Designing a helical minibinder for a plant GST C-terminal domain

The target is a GST C-terminal domain-containing protein from flowering plants. Its binding site poses a mixed problem: greasy and aromatic side chains lie close to acidic and basic ones. A binder has to cover the first group without burying a charge badly, and meet the second without setting like against like. Every structure here, and every verdict on binding, comes from computation and has not been confirmed by measurement.

Target sequence: MEDKLVLLDLWASPFAMRIFGIGRKVWASKGEDQEAEKKELIEALKTMERELGDEHFFGGERIGFVDVALVPITSWFYTFETFVNFSIEAECPKFIAWSKRCLEKESVVKSLPDPKKIYGYALELKKKFGIA
Starting binder: SISFEIFTKFYRKISKLIEEKMEKDRSEESIKKYIQLVNEFFLDVEEFMNMSESFEELFEEKVEKIIKKYLKN

Folding the sequences together gives this model.
Amino acid sequence: MEDKLVLLDLWASPFAMRIFGIGRKVWASKGEDQEAEKKELIEALKTMERELGDEHFFGGERIGFVDVALVPITSWFYTFETFVNFSIEAECPKFIAWSKRCLEKESVVKSLPDPKKIYGYALELKKKFGIA
Amino acid sequence: SISFEIFTKFYRKISKLIEEKMEKDRSEESIKKYIQLVNEFFLDVEEFMNMSESFEELFEEKVEKIIKKYLKN
Repeated sequence: MEDKLVLLDLWASPFAMRIFGIGRKVWASKGEDQEAEKKELIEALKTMERELGDEHFFGGERIGFVDVALVPITSWFYTFETFVNFSIEAECPKFIAWSKRCLEKESVVKSLPDPKKIYGYALELKKKFGIA
Repeated sequence: SISFEIFTKFYRKISKLIEEKMEKDRSEESIKKYIQLVNEFFLDVEEFMNMSESFEELFEEKVEKIIKKYLKN
């Protein structure tokens, strides 16, 4: 059991980097590529739902490192859903429930940008780098 | 890709530092700083994603600045 949790912490650290990379392609792609990356995002989030199991947080009863690494992606969900027109909560309800539990903590809310400002930032990046 | 490997290299560095800090300090104020560091790191990744091949030194400077900003007491 402890070995599984330690391995999750070690592997989940690179997994957060992977999820952010998929997320970039979700909002910055079009057509068939964008649809494929949406499916990859959903599958990645479902993998994290399975690893979470019945725990409140990835750290157990308290926020741990995996929670710290993953929670910033939630600020991008409005952006993903707006550009691709889908519901992450419909696809990944346990991940959204986890995100809401994290956001009940003042330290988490104060550490993250407003999702609408992230959407504005994504639009700025599209213009700056010529992303359709 | 080469860009992904560069980002992953520096992600591993900040991850190790945060994990070490969290073993000693899980206070609400510190958790806020750990999340801010990870969030700012990924915002920098988003900005550098389309830059030329020669961005590694510039990205490293950004990473060192955010480490100092959030993890230096």

The binder is a 73-residue helical minibinder, and helices 1 and 2 make nearly all of its contacts. On the target, M17, F20, F65, V68 and W76 supply much of the greasy surface, while D9, R24, R62, K105 and K128 supply charge. Each mutant below is compared with the baseline, meaning the best design so far. Try to answer each question before reading on.

1. Is E19I/L43K/E46W expected to increase the affinity of the binder for the target? Result: No; a decrease is expected. In the baseline, binder E46 on helix 2 forms a salt bridge with target R24 and a backbone hydrogen bond to it. W46 loses both, though it spreads over F20, W27, W76 and F80. K43 still touches Y121, and I19 on helix 1 meets L5 and F65. Losing the polar ties to R24 may outweigh the new aromatic contact, but the three mutations are not separated. The baseline stays.

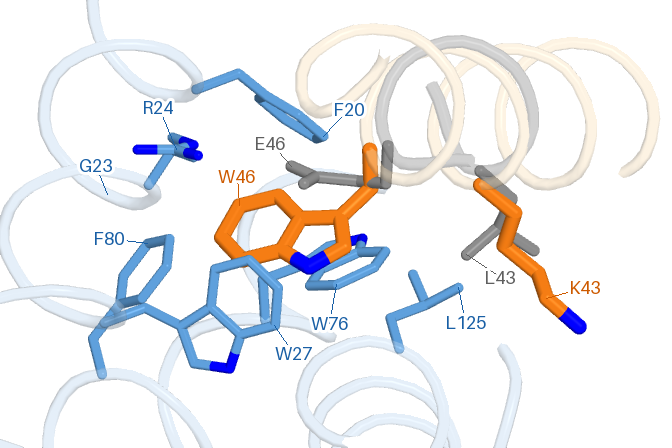
Close-up of E46W and L43K beside target residues F20, G23, R24, W27, W76, F80 and L125, with the old side chains gray, the new ones orange and the target's blue. Only one of the repeated predictions is pictured each time, with dashes for its possible hydrogen bonds; the text goes by what most predictions agree on, which may be fewer bonds.

2. Is S15E/I18V/E46R a neutral change as far as binding goes? Result: No, it's predicted to be strongly detrimental. On helix 1, E15 gains a hydrogen bond to target S13, and V18 still rests on F65 as I18 did. On helix 2, R46 keeps touching R24 and W76 but gives up the salt bridge and the backbone hydrogen bond. Setting a positive arginine against the positive R24 is a likely source of trouble, though the other two mutations could contribute. The baseline stays.

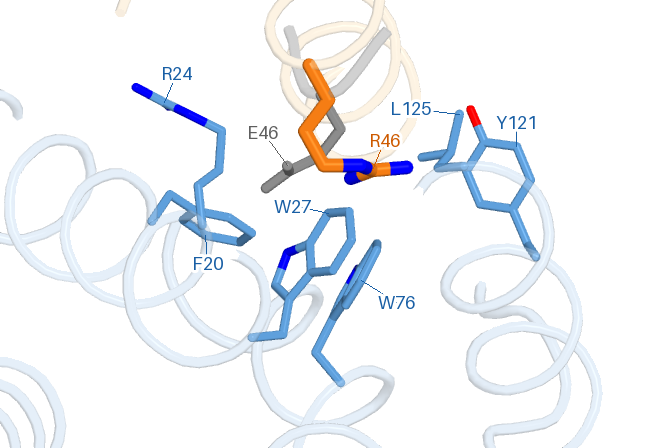
Close-up of E46R beside target residues F20, R24, W27, W76, Y121 and L125.

3. Report the expected binding outcome of F4V/E28M/L43R relative to the baseline. Result: Likely much impaired. In the baseline, F4 on helix 1 covers target M17, E28 on helix 2 hydrogen-bonds to S107, and L43 sits against Y121. The model does not place this mutant reliably on the target, so there are no new contacts to compare. Methionine cannot replace the hydrogen bond that E28 makes, which may be part of the loss. The baseline stays.

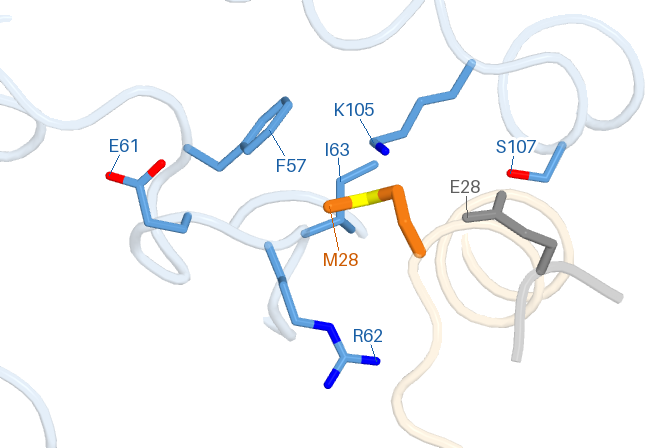
Close-up of E28M, laid onto the earlier design's pose, beside target residues F57, E61, R62, I63, K105 and S107.

4. Classify the F4L/I18K/L43Q variant as affinity-enhancing, affinity-reducing, or neutral toward the target. Result: Affinity-reducing by prediction, and by a wide margin. I18 sits on helix 1 against the aromatic ring of target F65, while F4 and L43 cover M17 and Y121. Again the model gives no dependable placement. I18K swaps a greasy side chain for a charged one at an aromatic contact, a plausible cost, but the blame cannot be assigned among the three. The baseline stays.

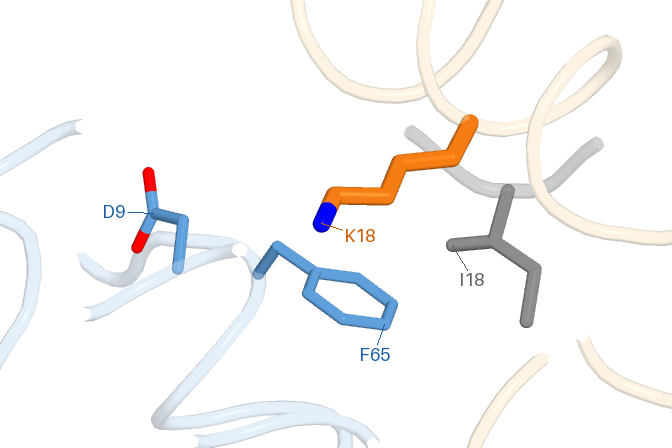
Close-up of I18K, laid onto the earlier design's pose, beside target residues D9 and F65.

5. Is M22V/E28A/N50T expected to increase the affinity of the binder for the target? Result: No; a large decrease is expected. V22 on helix 1 keeps M22's contacts with target G64, F65 and V68. T50, near the end of helix 2, even gains a hydrogen bond to R24 and touches L125, F129 and I131. A28, however, loses the hydrogen bond to S107 and hardly reaches that residue. Alanine is too short and nonpolar to do glutamate's job there, which may explain part of the drop. The baseline stays.

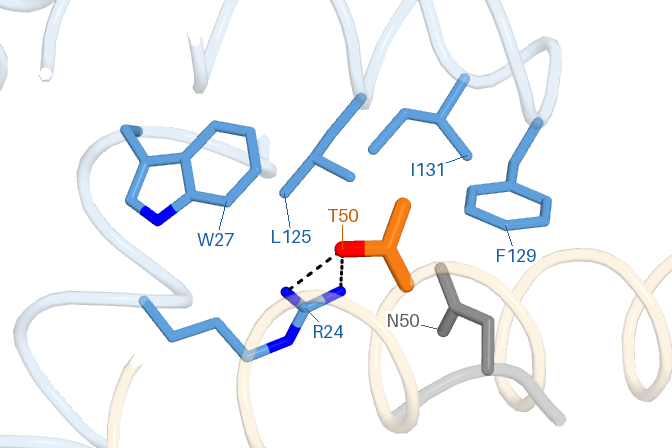
Close-up of N50T beside target residues R24, W27, L125, F129 and I131.

6. Is F7V/Y11N/N39D a neutral change as far as binding goes? Result: No, it's predicted to be strongly detrimental. F7 and Y11 on helix 1 both cover target M17, and Y11 also hydrogen-bonds to the backbone of S13. N39 on helix 2 lies against P72, L112 and P113. The mutant has no reliable modelled placement, so its contacts cannot be read. Removing two aromatic rings from around M17 probably weakens that patch, although N39D changes at the same time. The baseline stays.

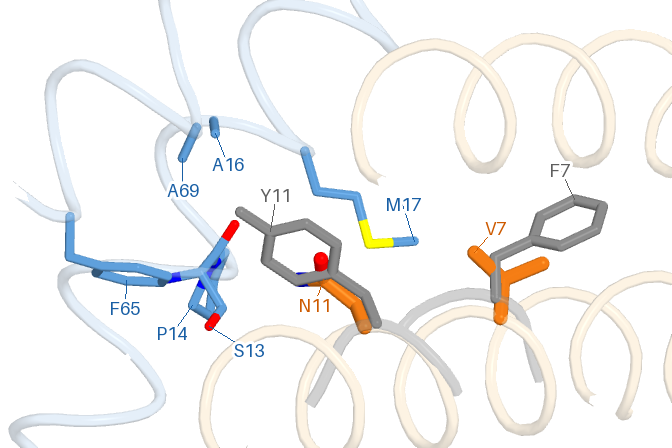
Close-up of Y11N and F7V beside target residues S13, P14, A16, M17, F65 and A69.

7. Report the expected binding outcome of E19F/I35L/N39Y relative to the baseline. Result: Likely much impaired. F19 on helix 1 touches target K4, L5 and F65, and L35 on helix 2 keeps most of I35's greasy contacts, losing L112. Y39 keeps P113 but loses P72 and L112, and neighboring V38 loses A69 and P72. Tyrosine is much bulkier than asparagine and may fit poorly here, though no single mutation is isolated. The baseline stays.

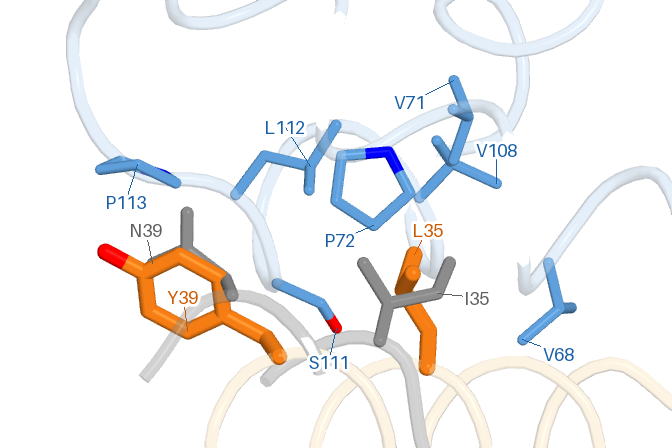
Close-up of I35L and N39Y beside target residues V68, V71, P72, V108, S111, L112 and P113.

8. Classify the R12E/E19I/N50G variant as affinity-enhancing, affinity-reducing, or neutral toward the target. Result: Affinity-enhancing by prediction. In the baseline, E19 on helix 1 brings a negative charge close to target D9. I19 removes that clash of like charges and rests on both D9 and F65. E12 only grazes S13, where R12 had no steady contact, and G50 gives up most of N50's contact with F129. Relief at D9 is the clearest candidate reason, but the mutations came together. This mutant becomes the baseline.

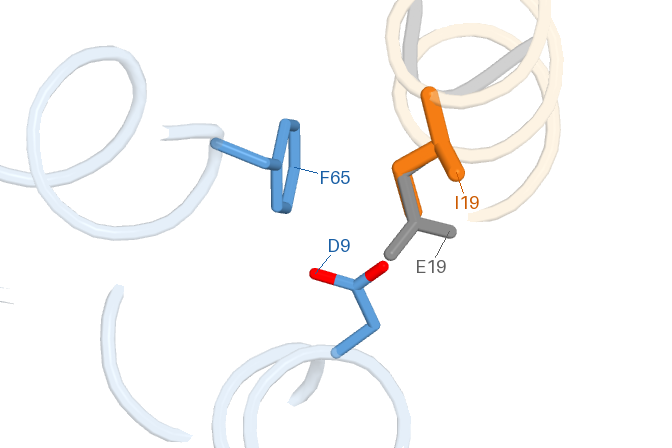
Close-up of E19I beside target residues D9 and F65.

9. Is I31F/K32I/Y34F expected to increase the affinity of the binder for the target? Result: No; a decrease is expected. All three sit on helix 2. F31 keeps target I63 and adds V68, but F34 touches V68 less than Y34 did. I32 holds on to S107 and loses K110 and S111. Isoleucine is shorter than lysine, so lost reach may matter, but the trial does not isolate it. The baseline stays.

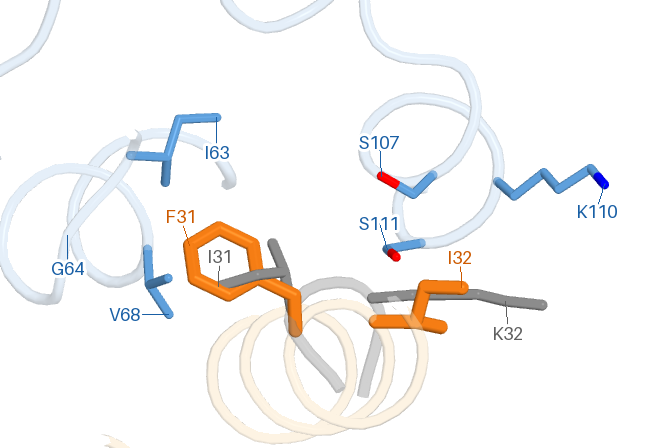
Close-up of K32I and I31F beside target residues I63, G64, V68, S107, K110 and S111.

10. Is I35V/Q36A/E47K a neutral change as far as binding goes? Result: Yes, it's predicted to be about neutral. On helix 2, V35 keeps target V68, V71, S111 and L112, losing only V108. A36 barely meets S111. K47 gives up E47's salt bridge with K128, yet the set shows no clear predicted cost. Valine is nearly as greasy as isoleucine, which probably helps position 35 cope. The baseline stays.

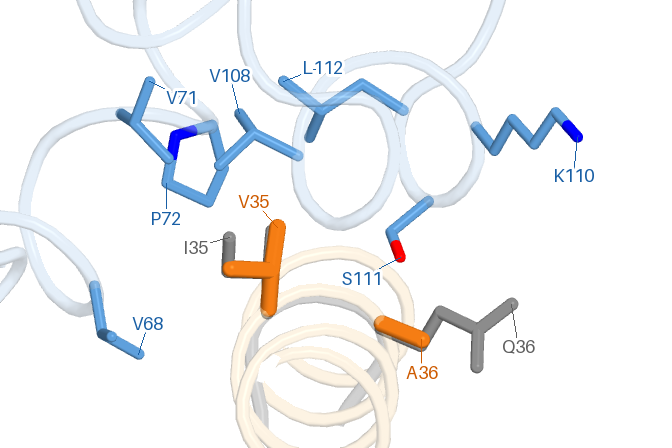
Close-up of I35V and Q36A beside target residues V68, V71, P72, V108, K110, S111 and L112.

11. Report the expected binding outcome of S15E/K32M/N39D relative to the baseline. Result: Likely comparable. E15 on helix 1 hydrogen-bonds to target S13 and still touches F65. On helix 2, M32 keeps S107 and S111 while losing K110, and D39 keeps both P72 and P113. Methionine is long and flexible like lysine, which may be why the contact largely survives. The baseline stays.

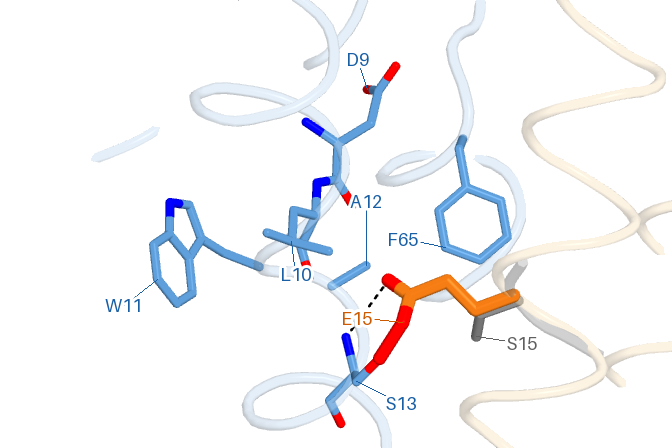
Close-up of S15E beside target residues D9, L10, W11, A12, S13 and F65.

12. Classify the Q36D/F41Y/E46Q variant as affinity-enhancing, affinity-reducing, or neutral toward the target. Result: Neutral by prediction. On helix 2, Q46 loses the salt bridge with target R24 but keeps the backbone hydrogen bond to it, stays against W76 and adds a hydrogen bond to W27. D36 hydrogen-bonds to S111, and position 41 only brushes M17 either way. Glutamine is polar and close to glutamate in size, so it may stand in well enough. The baseline stays.

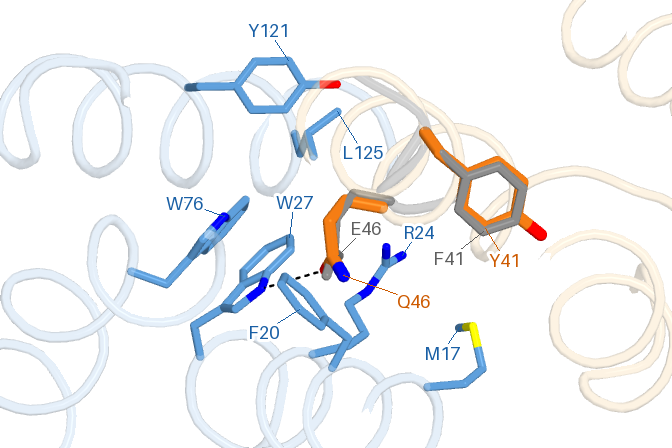
Close-up of E46Q and F41Y beside target residues M17, F20, R24, W27, W76, Y121 and L125.

13. Is Y11F/M51R/L58E expected to increase the affinity of the binder for the target? Result: Yes, an increase is expected. F11 on helix 1 loses Y11's hydrogen bond to the backbone of target S13 and its contact with A16, but its ring stays on S13 and M17. R51, in the loop after helix 2, touches F129 less than M51 did, and position 58 on helix 3 has no steady contact before or after. Nearby, I19 gains L10. These contacts do not clearly explain the gain, and no mutation can claim it alone. This mutant becomes the baseline.

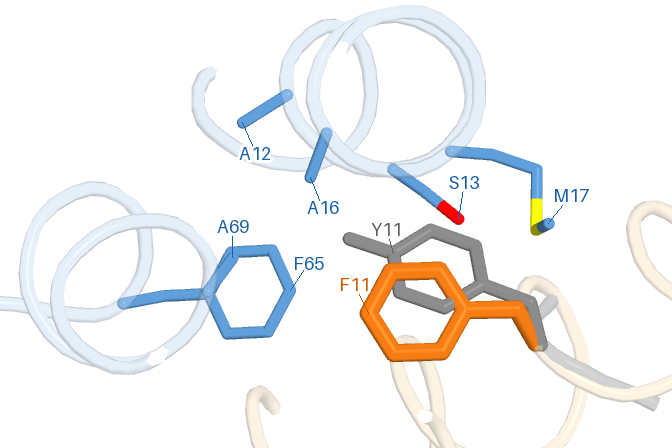
Close-up of Y11F beside target residues A12, S13, A16, M17, F65 and A69.

14. Is M22L/L43S/G50P a neutral change as far as binding goes? Result: No, it's predicted to be detrimental. L22 on helix 1 keeps target F65 but loses G64 and V68. On helix 2, S43 loses steady contact with Y121, including the backbone hydrogen bond, and P50 touches nothing steadily. Serine is small and polar, a poor substitute for leucine against Y121, though M22L may share the cost. The baseline stays.

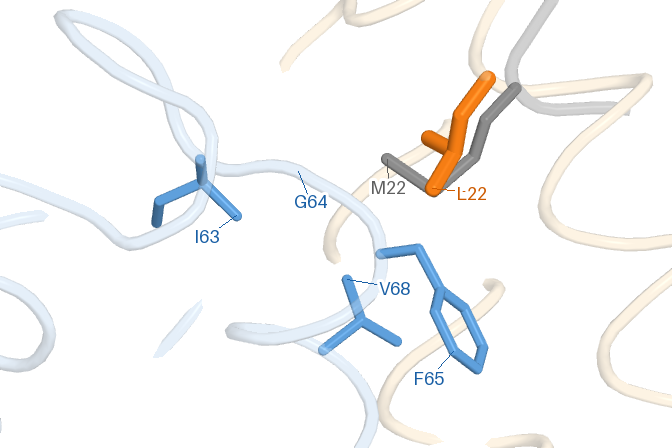
Close-up of M22L beside target residues I63, G64, F65 and V68.

15. Report the expected binding outcome of T8V/F11N/E46I relative to the baseline. Result: Likely impaired. N11 on helix 1 gains a hydrogen bond to target S13 but leaves M17. I46 on helix 2 touches F20 and W76 and drops both polar links to R24. V8 loses T8's faint touch on M17. Isoleucine has no polar group to offer R24, a likely but unisolated contributor. The baseline stays.

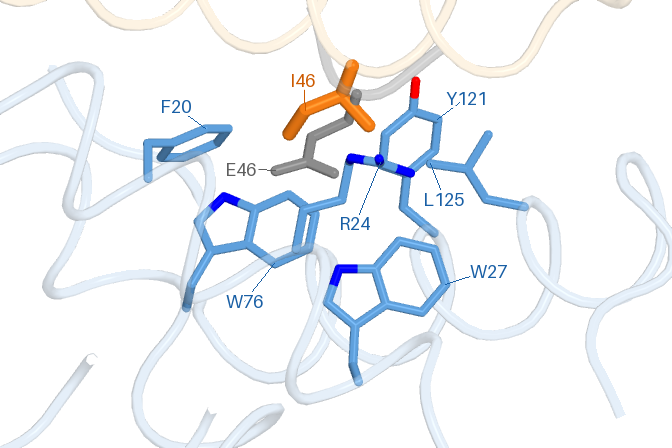
Close-up of E46I beside target residues F20, R24, W27, W76, Y121 and L125.

16. Classify the F4E/K16R/N39H variant as affinity-enhancing, affinity-reducing, or neutral toward the target. Result: Neutral by prediction. E4, near the start of helix 1, loses F4's contact with target M17. R16 stays on L10 as K16 did, and H39 on helix 2 keeps P72, L112 and P113. Other aromatic residues still cover M17, which may be why losing F4 costs little here. The baseline stays.

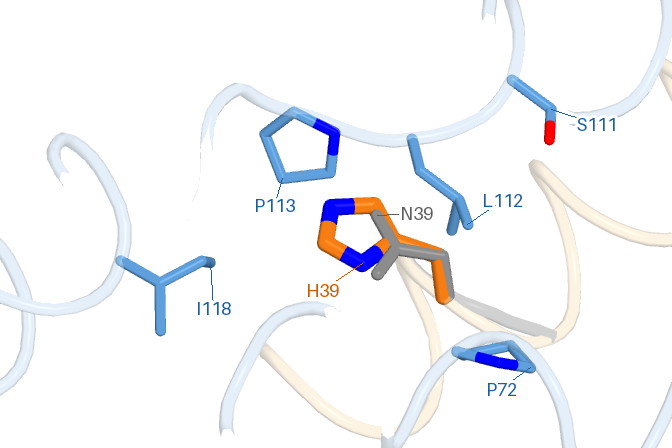
Close-up of N39H beside target residues P72, S111, L112, P113 and I118.

The best design overall is therefore the mutant from question 13, which carries Y11F, R12E, E19I, N50G, M51R and L58E relative to the start.

Final binder: SISFEIFTKFFEKISKLIIEKMEKDRSEESIKKYIQLVNEFFLDVEEFMGRSESFEEEFEEKVEKIIKKYLKN

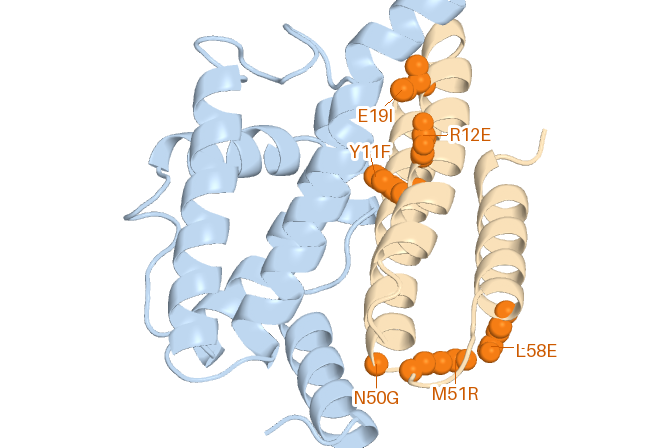
The whole final complex, with the target pale blue, the binder pale orange and the side chains that differ from the start shown as orange spheres.

What does this target want from a binder? On helix 1, the predictions favor an aromatic residue at position 11 against target M17: phenylalanine appears in an improved mutant, while asparagine appears only in weakened ones. Position 19 seems to suit isoleucine, which avoids a negative charge beside D9, though E19I also appears in one weakened set and the bulkier E19F in another. Greasy residues at 18 and 22 cover F65, and every set that changed them is predicted to be weaker, always with other mutations present.

On helix 2, position 46 favors a polar side chain that suits R24. Glutamate works and glutamine is tolerated, while tryptophan, arginine and isoleucine all appear in weakened sets. Keep glutamate at 28 for S107 and leucine at 43 for Y121, since every set replacing either is predicted to lose affinity, though neither was tested alone. Position 35 wants a greasy residue and accepts valine. Position 39 accepts aspartate or histidine in some sets, but tyrosine appears only in a much weaker one.

Positions 36 and 47 look forgiving, and position 4 tolerates glutamate in the final background. Above all, the predictions advise against placing like charges together at D9 or R24, and against trading the greasy cover over M17, F65 and Y121 for small or polar side chains.